The target is the core-binding (CB) domain-containing protein from Bacillales.

Target sequence: MEFGDFLRKNYHLGDKSVKDYISRLNVILNKGLYNGEKELTPSLIASVDREYPEDSHYRLTLKRYIEFQNKQKENRGGKNYG

Starting binder: MEEKFKKLLESIKEVYKTNLSKKEKIKKIVELLKKNYSAEVIEAVIKEINKEKLDDGGGPDGIEYNIEGKADDILEKRKKNQ

Predicted complex (target, then binder):
Amino acid sequence: MEFGDFLRKNYHLGDKSVKDYISRLNVILNKGLYNGEKELTPSLIASVDREYPEDSHYRLTLKRYIEFQNKQKENRGGKNYG
Amino acid sequence: MEEKFKKLLESIKEVYKTNLSKKEKIKKIVELLKKNYSAEVIEAVIKEINKEKLDDGGGPDGIEYNIEGKADDILEKRKKNQ
Repeated sequence: MEFGDFLRKNYHLGDKSVKDYISRLNVILNKGLYNGEKELTPSLIASVDREYPEDSHYRLTLKRYIEFQNKQKENRGGKNYG
Repeated sequence: MEEKFKKLLESIKEVYKTNLSKKEKIKKIVELLKKNYSAEVIEAVIKEINKEKLDDGGGPDGIEYNIEGKADDILEKRKKNQ
């Protein structure tokens, strides 16, 4: 399951919105604002909000991406052990 | 929670039915989200609104785009104040 599929299934977003979320994710990654953290800490939120004070969708994109990654890790880990 | 979920959802749907501009609809919906609704109810209503595809979504001028951002602002402010 890719991030776009997660967004469509769990948040019922249309194709345009999904494309925008993926674009914002790529911006976040390219700026080095997210480095694989497993939790959305207040420090991480503050870093993203400082960079994008006028658009909460960058914070929201990161929230959704971390949620997606945690679900993927739980599914893969859970299957390996039962 | 189901009663409050239905009340908030129906209130937002009534705003969509009006002849108000997109900006005024967003303002009225944000006022509804600021009422005494739990984080769980707000999040569930946002997901349900996305299912309905009430305004084609997408783009910085879209109702669903702005409501997602403002809802997350409301919830983050609550965490900070608690």

All structures and outcomes described here are computed predictions, and none reflects a measured affinity.

## Trial 1

The binder substitution D73->E, in helix 4, is expected to reduce affinity. D73 forms a salt bridge with target R59, whereas the E73 variant cannot be placed reliably on the target. The charge is unchanged, so the extra methylene probably puts the carboxylate in a less suitable position.

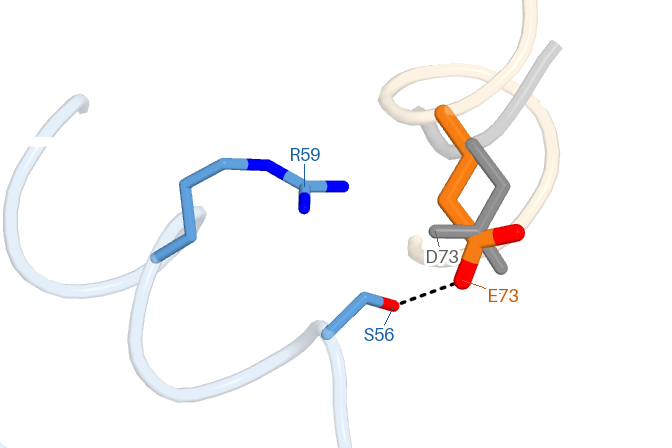
D73->E beside target S56 and R59, with the old side chain in gray, the new one in orange and target residues in blue. The close-ups each come from a single predicted structure, whose polar contacts are dashed; the text counts only contacts that most of the models share.

## Trial 2

With D72->W in helix 4, predicted affinity decreases. D72 forms salt bridges with target R59 and K63 and rests against L60. Tryptophan contacts all three, plus target L40, but cannot pair with a charge. Binder E76 also loses its contacts with target R59 and K63, while binder Y65 gains a hydrogen bond to target D20. Added bulk apparently does not make up for the lost ion pairs.

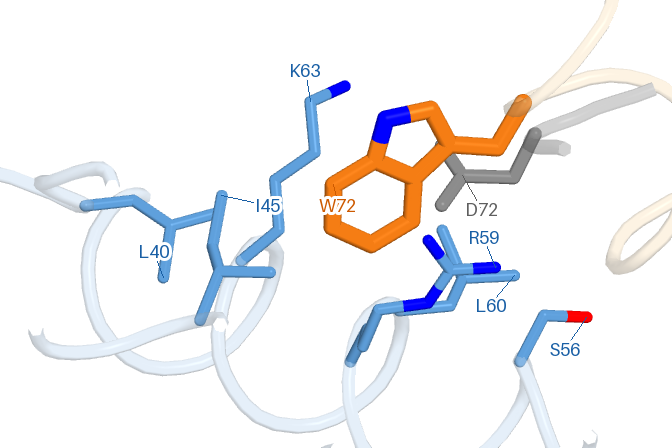
D72->W with target L40, I45, S56, R59, L60 and K63.

## Trial 3

The combination of K47->S in helix 3 and K53->F in the following loop ranks worse. K47 lies against target Y11, while the shorter serine only grazes target H12. K53 hydrogen-bonds to the backbone of H12, while phenylalanine, which has no side-chain donor, makes no lasting contact. Either loss could be responsible.

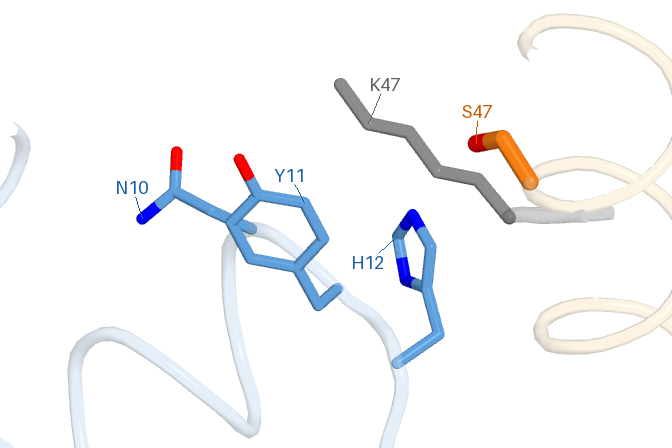
K47->S near target N10, Y11 and H12.

## Trial 4

E68->L in helix 4 is predicted to be severely damaging. The glutamate hydrogen-bonds to target Y21, and with leucine no dependable binding mode emerges. Leucine is similar in size but cannot accept a hydrogen bond, which suggests that this site needs a polar partner.

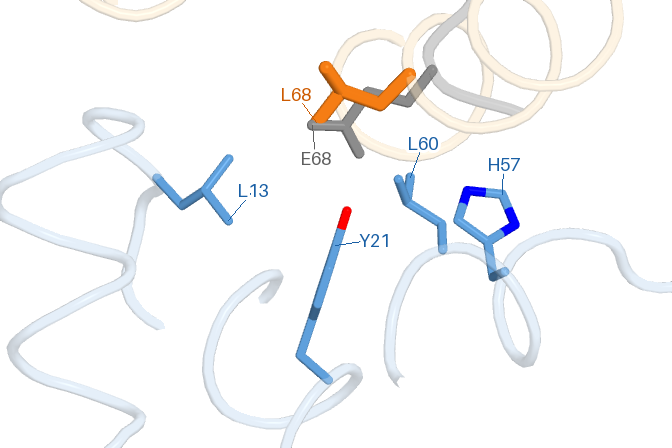
E68->L with target L13, Y21, H57 and L60.

## Trial 5

G69->A, also in helix 4, is expected to enhance affinity. Glycine offers only a backbone hydrogen bond to target S56, whereas alanine nestles against S56 and H57. Elsewhere, binder D73 gains a hydrogen bond to target S56, and binder G59 and Y65 gain contacts with target S17. The methyl group plausibly fills a small gap, and alanine also favors a helix more than glycine does. This variant becomes the parent sequence.

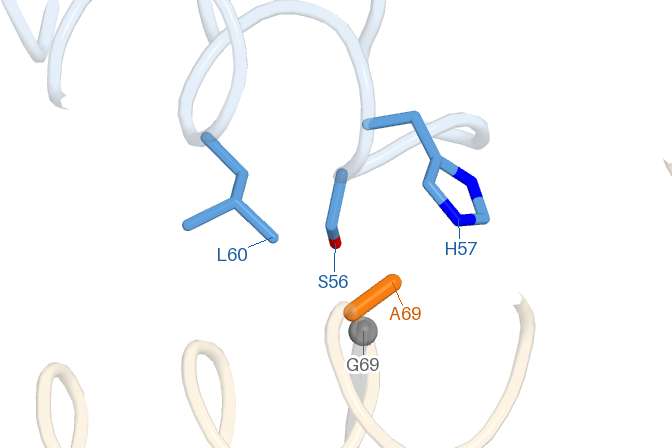
G69->A with target S56, H57 and L60.

## Trial 6

Together, K4->E in helix 1, K27->N in helix 2 and N66->S in helix 4 are predicted to be advantageous. Positions 4 and 27 have no persistent target contact before or after, and position 66 only brushes target H57 in both forms. Binder P60 gains contact with target K16, while binder Y65 loses contact with target S17. These shifts do not clearly explain the gain or single out one substitution. All three enter the parent sequence.

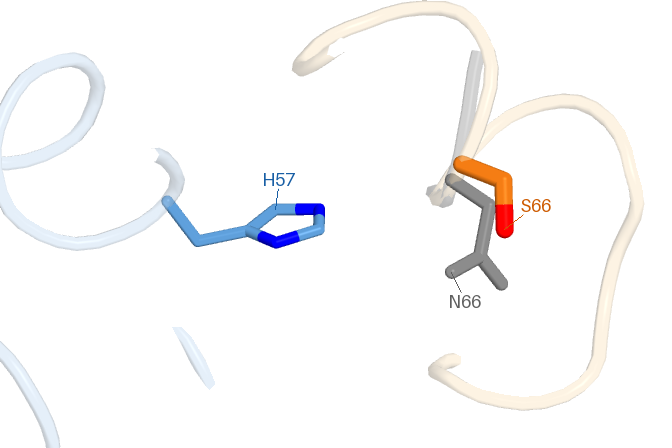
N66->S beside target H57.

## Trial 7

The loop substitution D56->E is predicted to be tolerated, leaving the ranking about the same. Neither residue engages the target consistently, so a longer side chain with the same charge probably has little to alter. The parent sequence keeps D56.

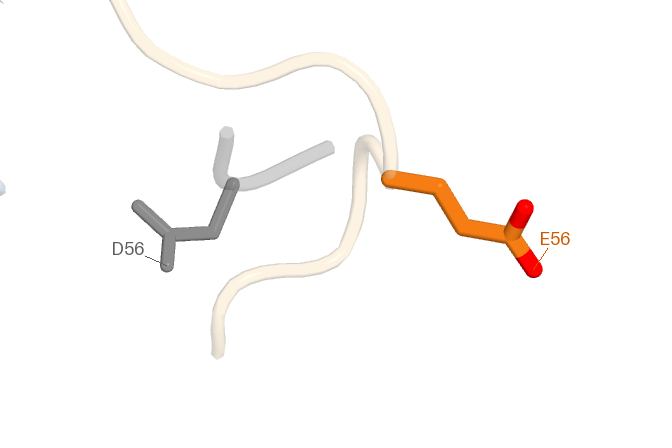
D56->E, with the old binder superimposed on the new pose and no target residue close enough to draw.

## Trial 8

Predicted affinity decreases sharply with N50->L in helix 3. N50 hydrogen-bonds to the backbone of target Y11 and sits against H12, and the leucine variant has no well-defined pose. A branched, nonpolar side chain may fit poorly beside this polar stretch of backbone.

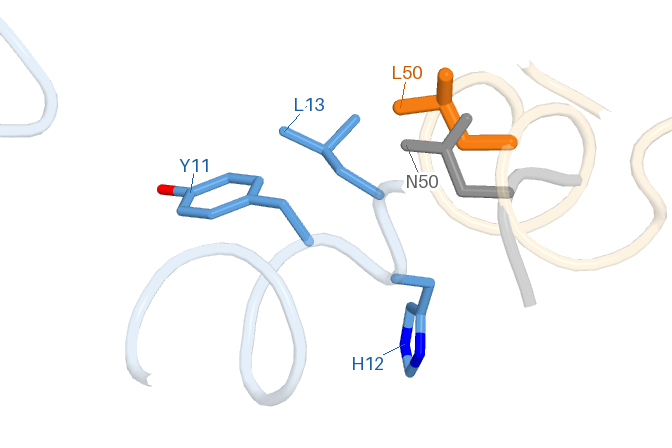
N50->L with target Y11, H12 and L13.

## Trial 9

The pair N50->Q and E76->D ranks far worse. In the parent sequence, N50 engages target Y11 and H12, while E76 in helix 4 lies along target R59 and forms a salt bridge with K63. The variant cannot be docked with confidence. Both substitutions preserve the functional group but change its reach, so geometry may matter at either site or both.

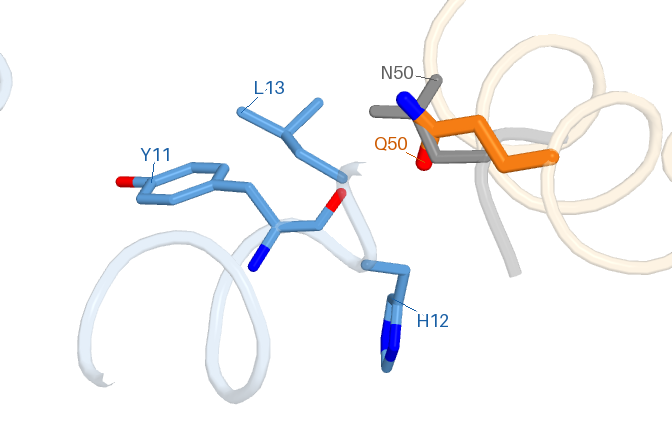
N50->Q with target Y11, H12 and L13.

## Trial 10

Combining N50->R, K53->Q and E76->R is predicted to be very harmful. The original residues contact target Y11 and H12 at one end of the interface and R59 and K63 at the other, and the variant yields no reliable complex. Arginine at 76 would bring positive charge toward two basic target residues, and at 50 it is much larger than asparagine. The individual contributions cannot be separated.

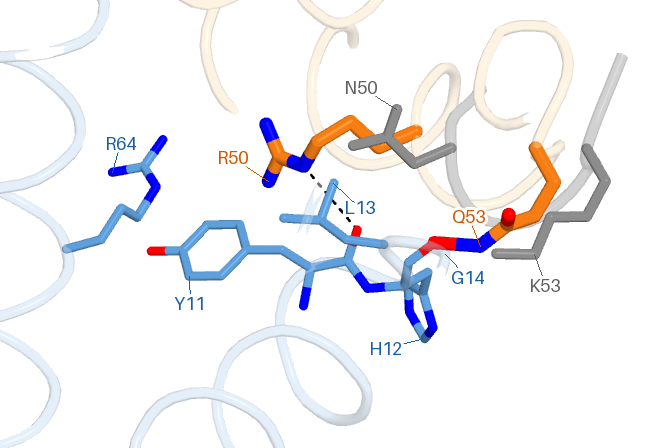
N50->R and K53->Q with target Y11, H12, L13, G14 and R64.

## Trial 11

Y65->F with K79->Y, both in helix 4, is expected to reduce affinity greatly. In the parent sequence, Y65 hydrogen-bonds to target D20 and R24, contacts D20, Y21 and H57, and makes a backbone hydrogen bond to H57. Phenylalanine stays among these residues and also touches target L60, but makes none of the hydrogen bonds. Y79 removes a like charge from near target K63 without making a stable contact.

Binder E64 gains hydrogen bonds to target G14 and S17, but binder P60 loses contact with target K16 and D20, and binder E76 with target R59. The missing hydroxyl is a plausible cause, although it is not tested alone.

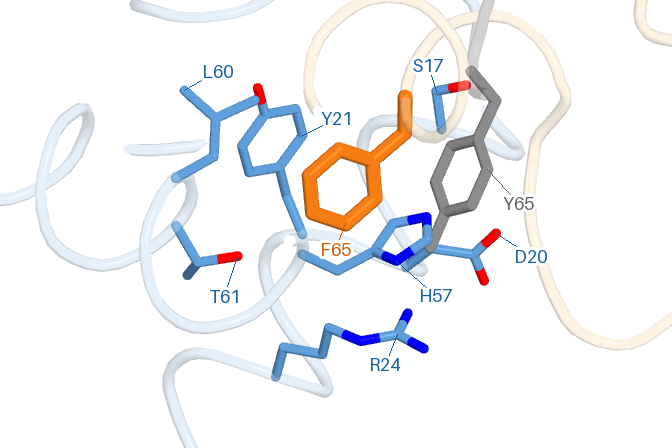
Y65->F with target S17, D20, Y21, R24, H57, L60 and T61.

## Trial 12

A69->Y is predicted to be highly damaging. Alanine sits against target H57, and with tyrosine the binder's placement becomes uncertain. Given the earlier gain from glycine to alanine, the space here seems to admit a methyl group but not an aromatic ring.

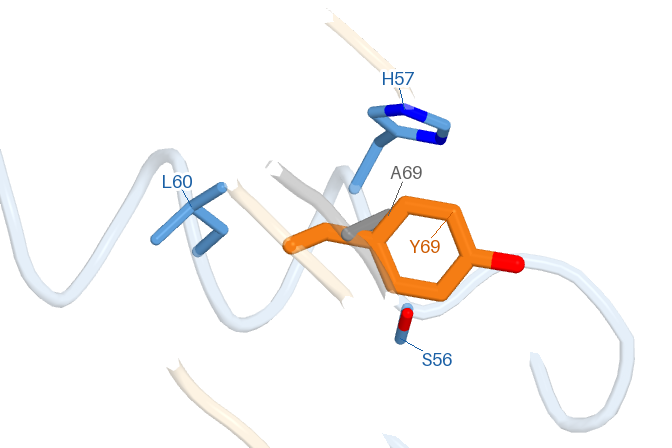
A69->Y with target S56, H57 and L60.

## Trial 13

With K51->D in helix 3 and D73->W in helix 4, predicted affinity decreases steeply. K51 leans on target H12, and D73 bonds to target S56 and R59. No trustworthy pose is obtained for the variant. Tryptophan cannot form the salt bridge and, like glutamate in trial 1, is larger than aspartate, but the shorter, oppositely charged D51 may also contribute.

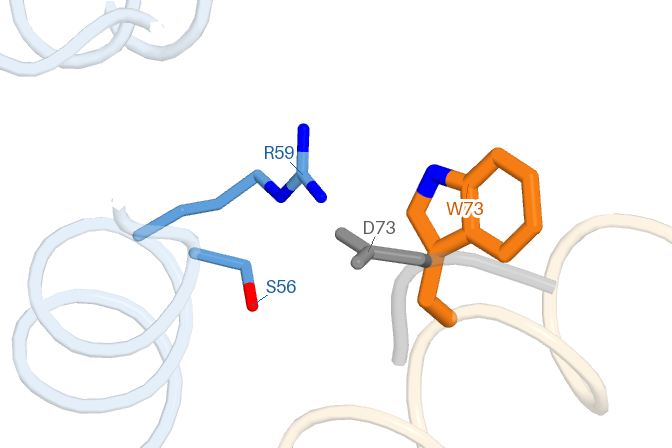
D73->W with target S56 and R59.

## Trial 14

E43->Q in helix 3 is predicted to be helpful. The glutamate makes only glancing contact with target Y11, and the glutamine has no sustained contact. The substitution removes a negative charge at the edge of the interface, but the contacts do not explain the gain. Q43 joins the parent sequence.

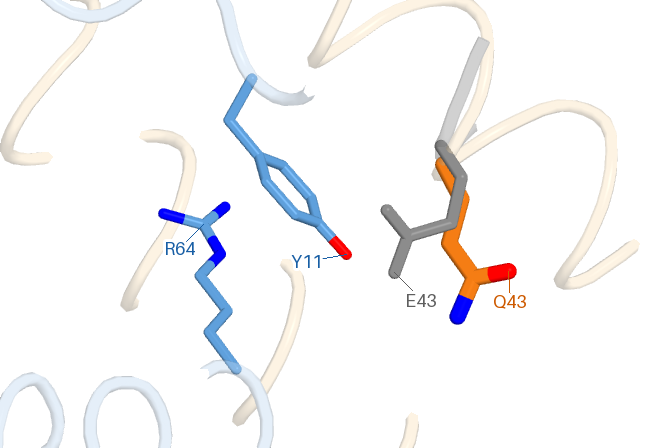
E43->Q near target Y11 and R64.

## Trial 15

The loop substitution G58->K, combined with E64->I in helix 4, ranks better. G58 makes a backbone hydrogen bond to target S17, whereas lysine only skims target K16. Position 64 has no regular target contact in either form, and binder N50 loses its hydrogen bond to the backbone of target Y11. The contacts therefore do not account for the improvement. Both substitutions are carried into the parent sequence.

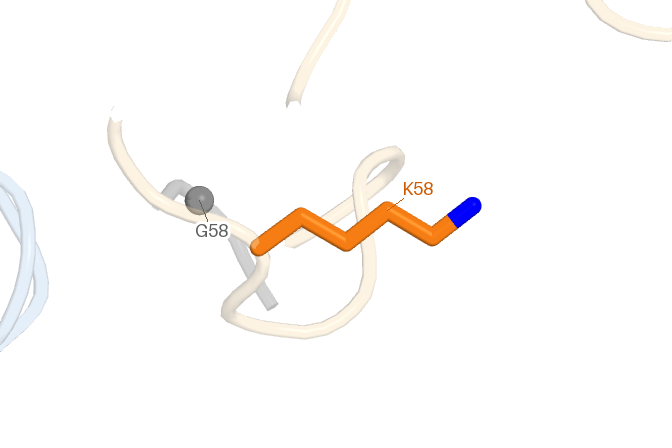
G58->K, with the old binder superimposed on the new pose and no target residue close enough to draw.

## Trial 16

G59->T, in the same loop, is expected to reduce affinity substantially. Glycine lightly touches target K16 and S17, and threonine holds no contact. Binder P60 loses contact with target K16 and D20, and binder Y65 loses its hydrogen bond to D20, although binder D61 and Y65 gain contacts with target K16 and S17, respectively. The branched threonine may disfavor a loop shape that glycine permits.

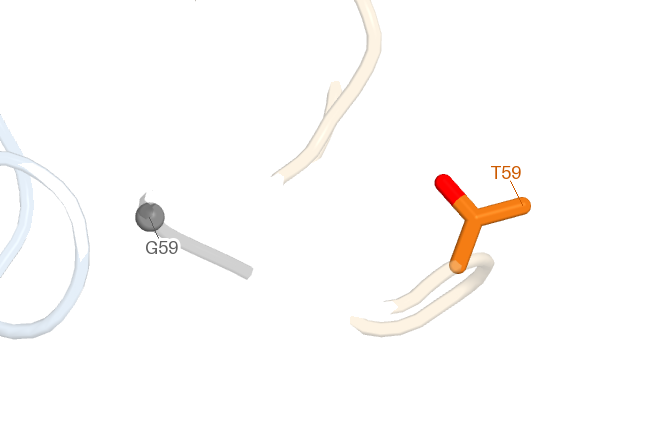
G59->T, with the old binder superimposed on the new pose and no target residue close enough to draw.

## Final design and the target's preferences

The best design is that of trial 15, carrying K4->E, K27->N, E43->Q, G58->K, E64->I, N66->S and G69->A. It ranks far better than the starting binder, and its interface is predicted with confidence.

Final binder: MEEEFKKLLESIKEVYKTNLSKKEKINKIVELLKKNYSAEVIQAVIKEINKEKLDDGKGPDGIIYSIEAKADDILEKRKKNQ

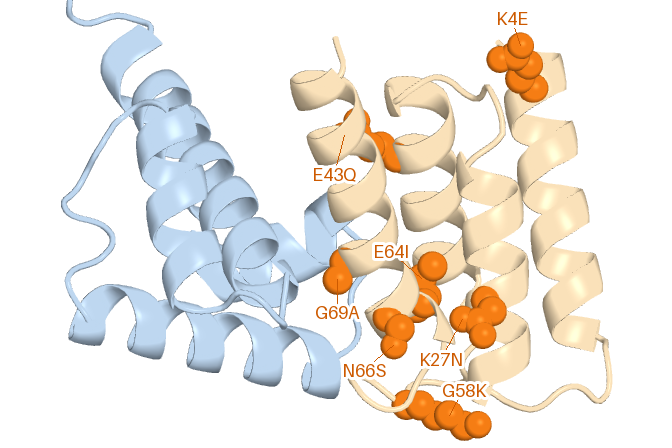
The final complex, with the target in pale blue, the binder in pale orange and side chains that differ from the start as orange spheres.

The predictions favor a binder whose helix 4 presents acidic side chains to the target's basic surface. Binder D72, D73 and E76 pair with target R59 and K63, and binder E68 bonds to target Y21 and R64. Length appears to matter as well as charge, since aspartate is preferred to glutamate at 73. On the same helix, the predictions favor a small alanine at 69 against target S56 and H57, and a tyrosine at 65 that can hydrogen-bond to target D20 and R24.

Around target Y11 and H12, the favored binder residues are a compact, polar N50 and the long lysines at 47, 51 and 53, though the lysines are tested only in combinations. In the loop, glycine at 59 appears to help binder P60 rest against target K16 and D20. The predictions argue against bulky aromatics at 69 and 72, leucine at 50 and 68, and threonine at 59. Substitutions at positions with little or no target contact can improve the ranking, for reasons the contacts leave open.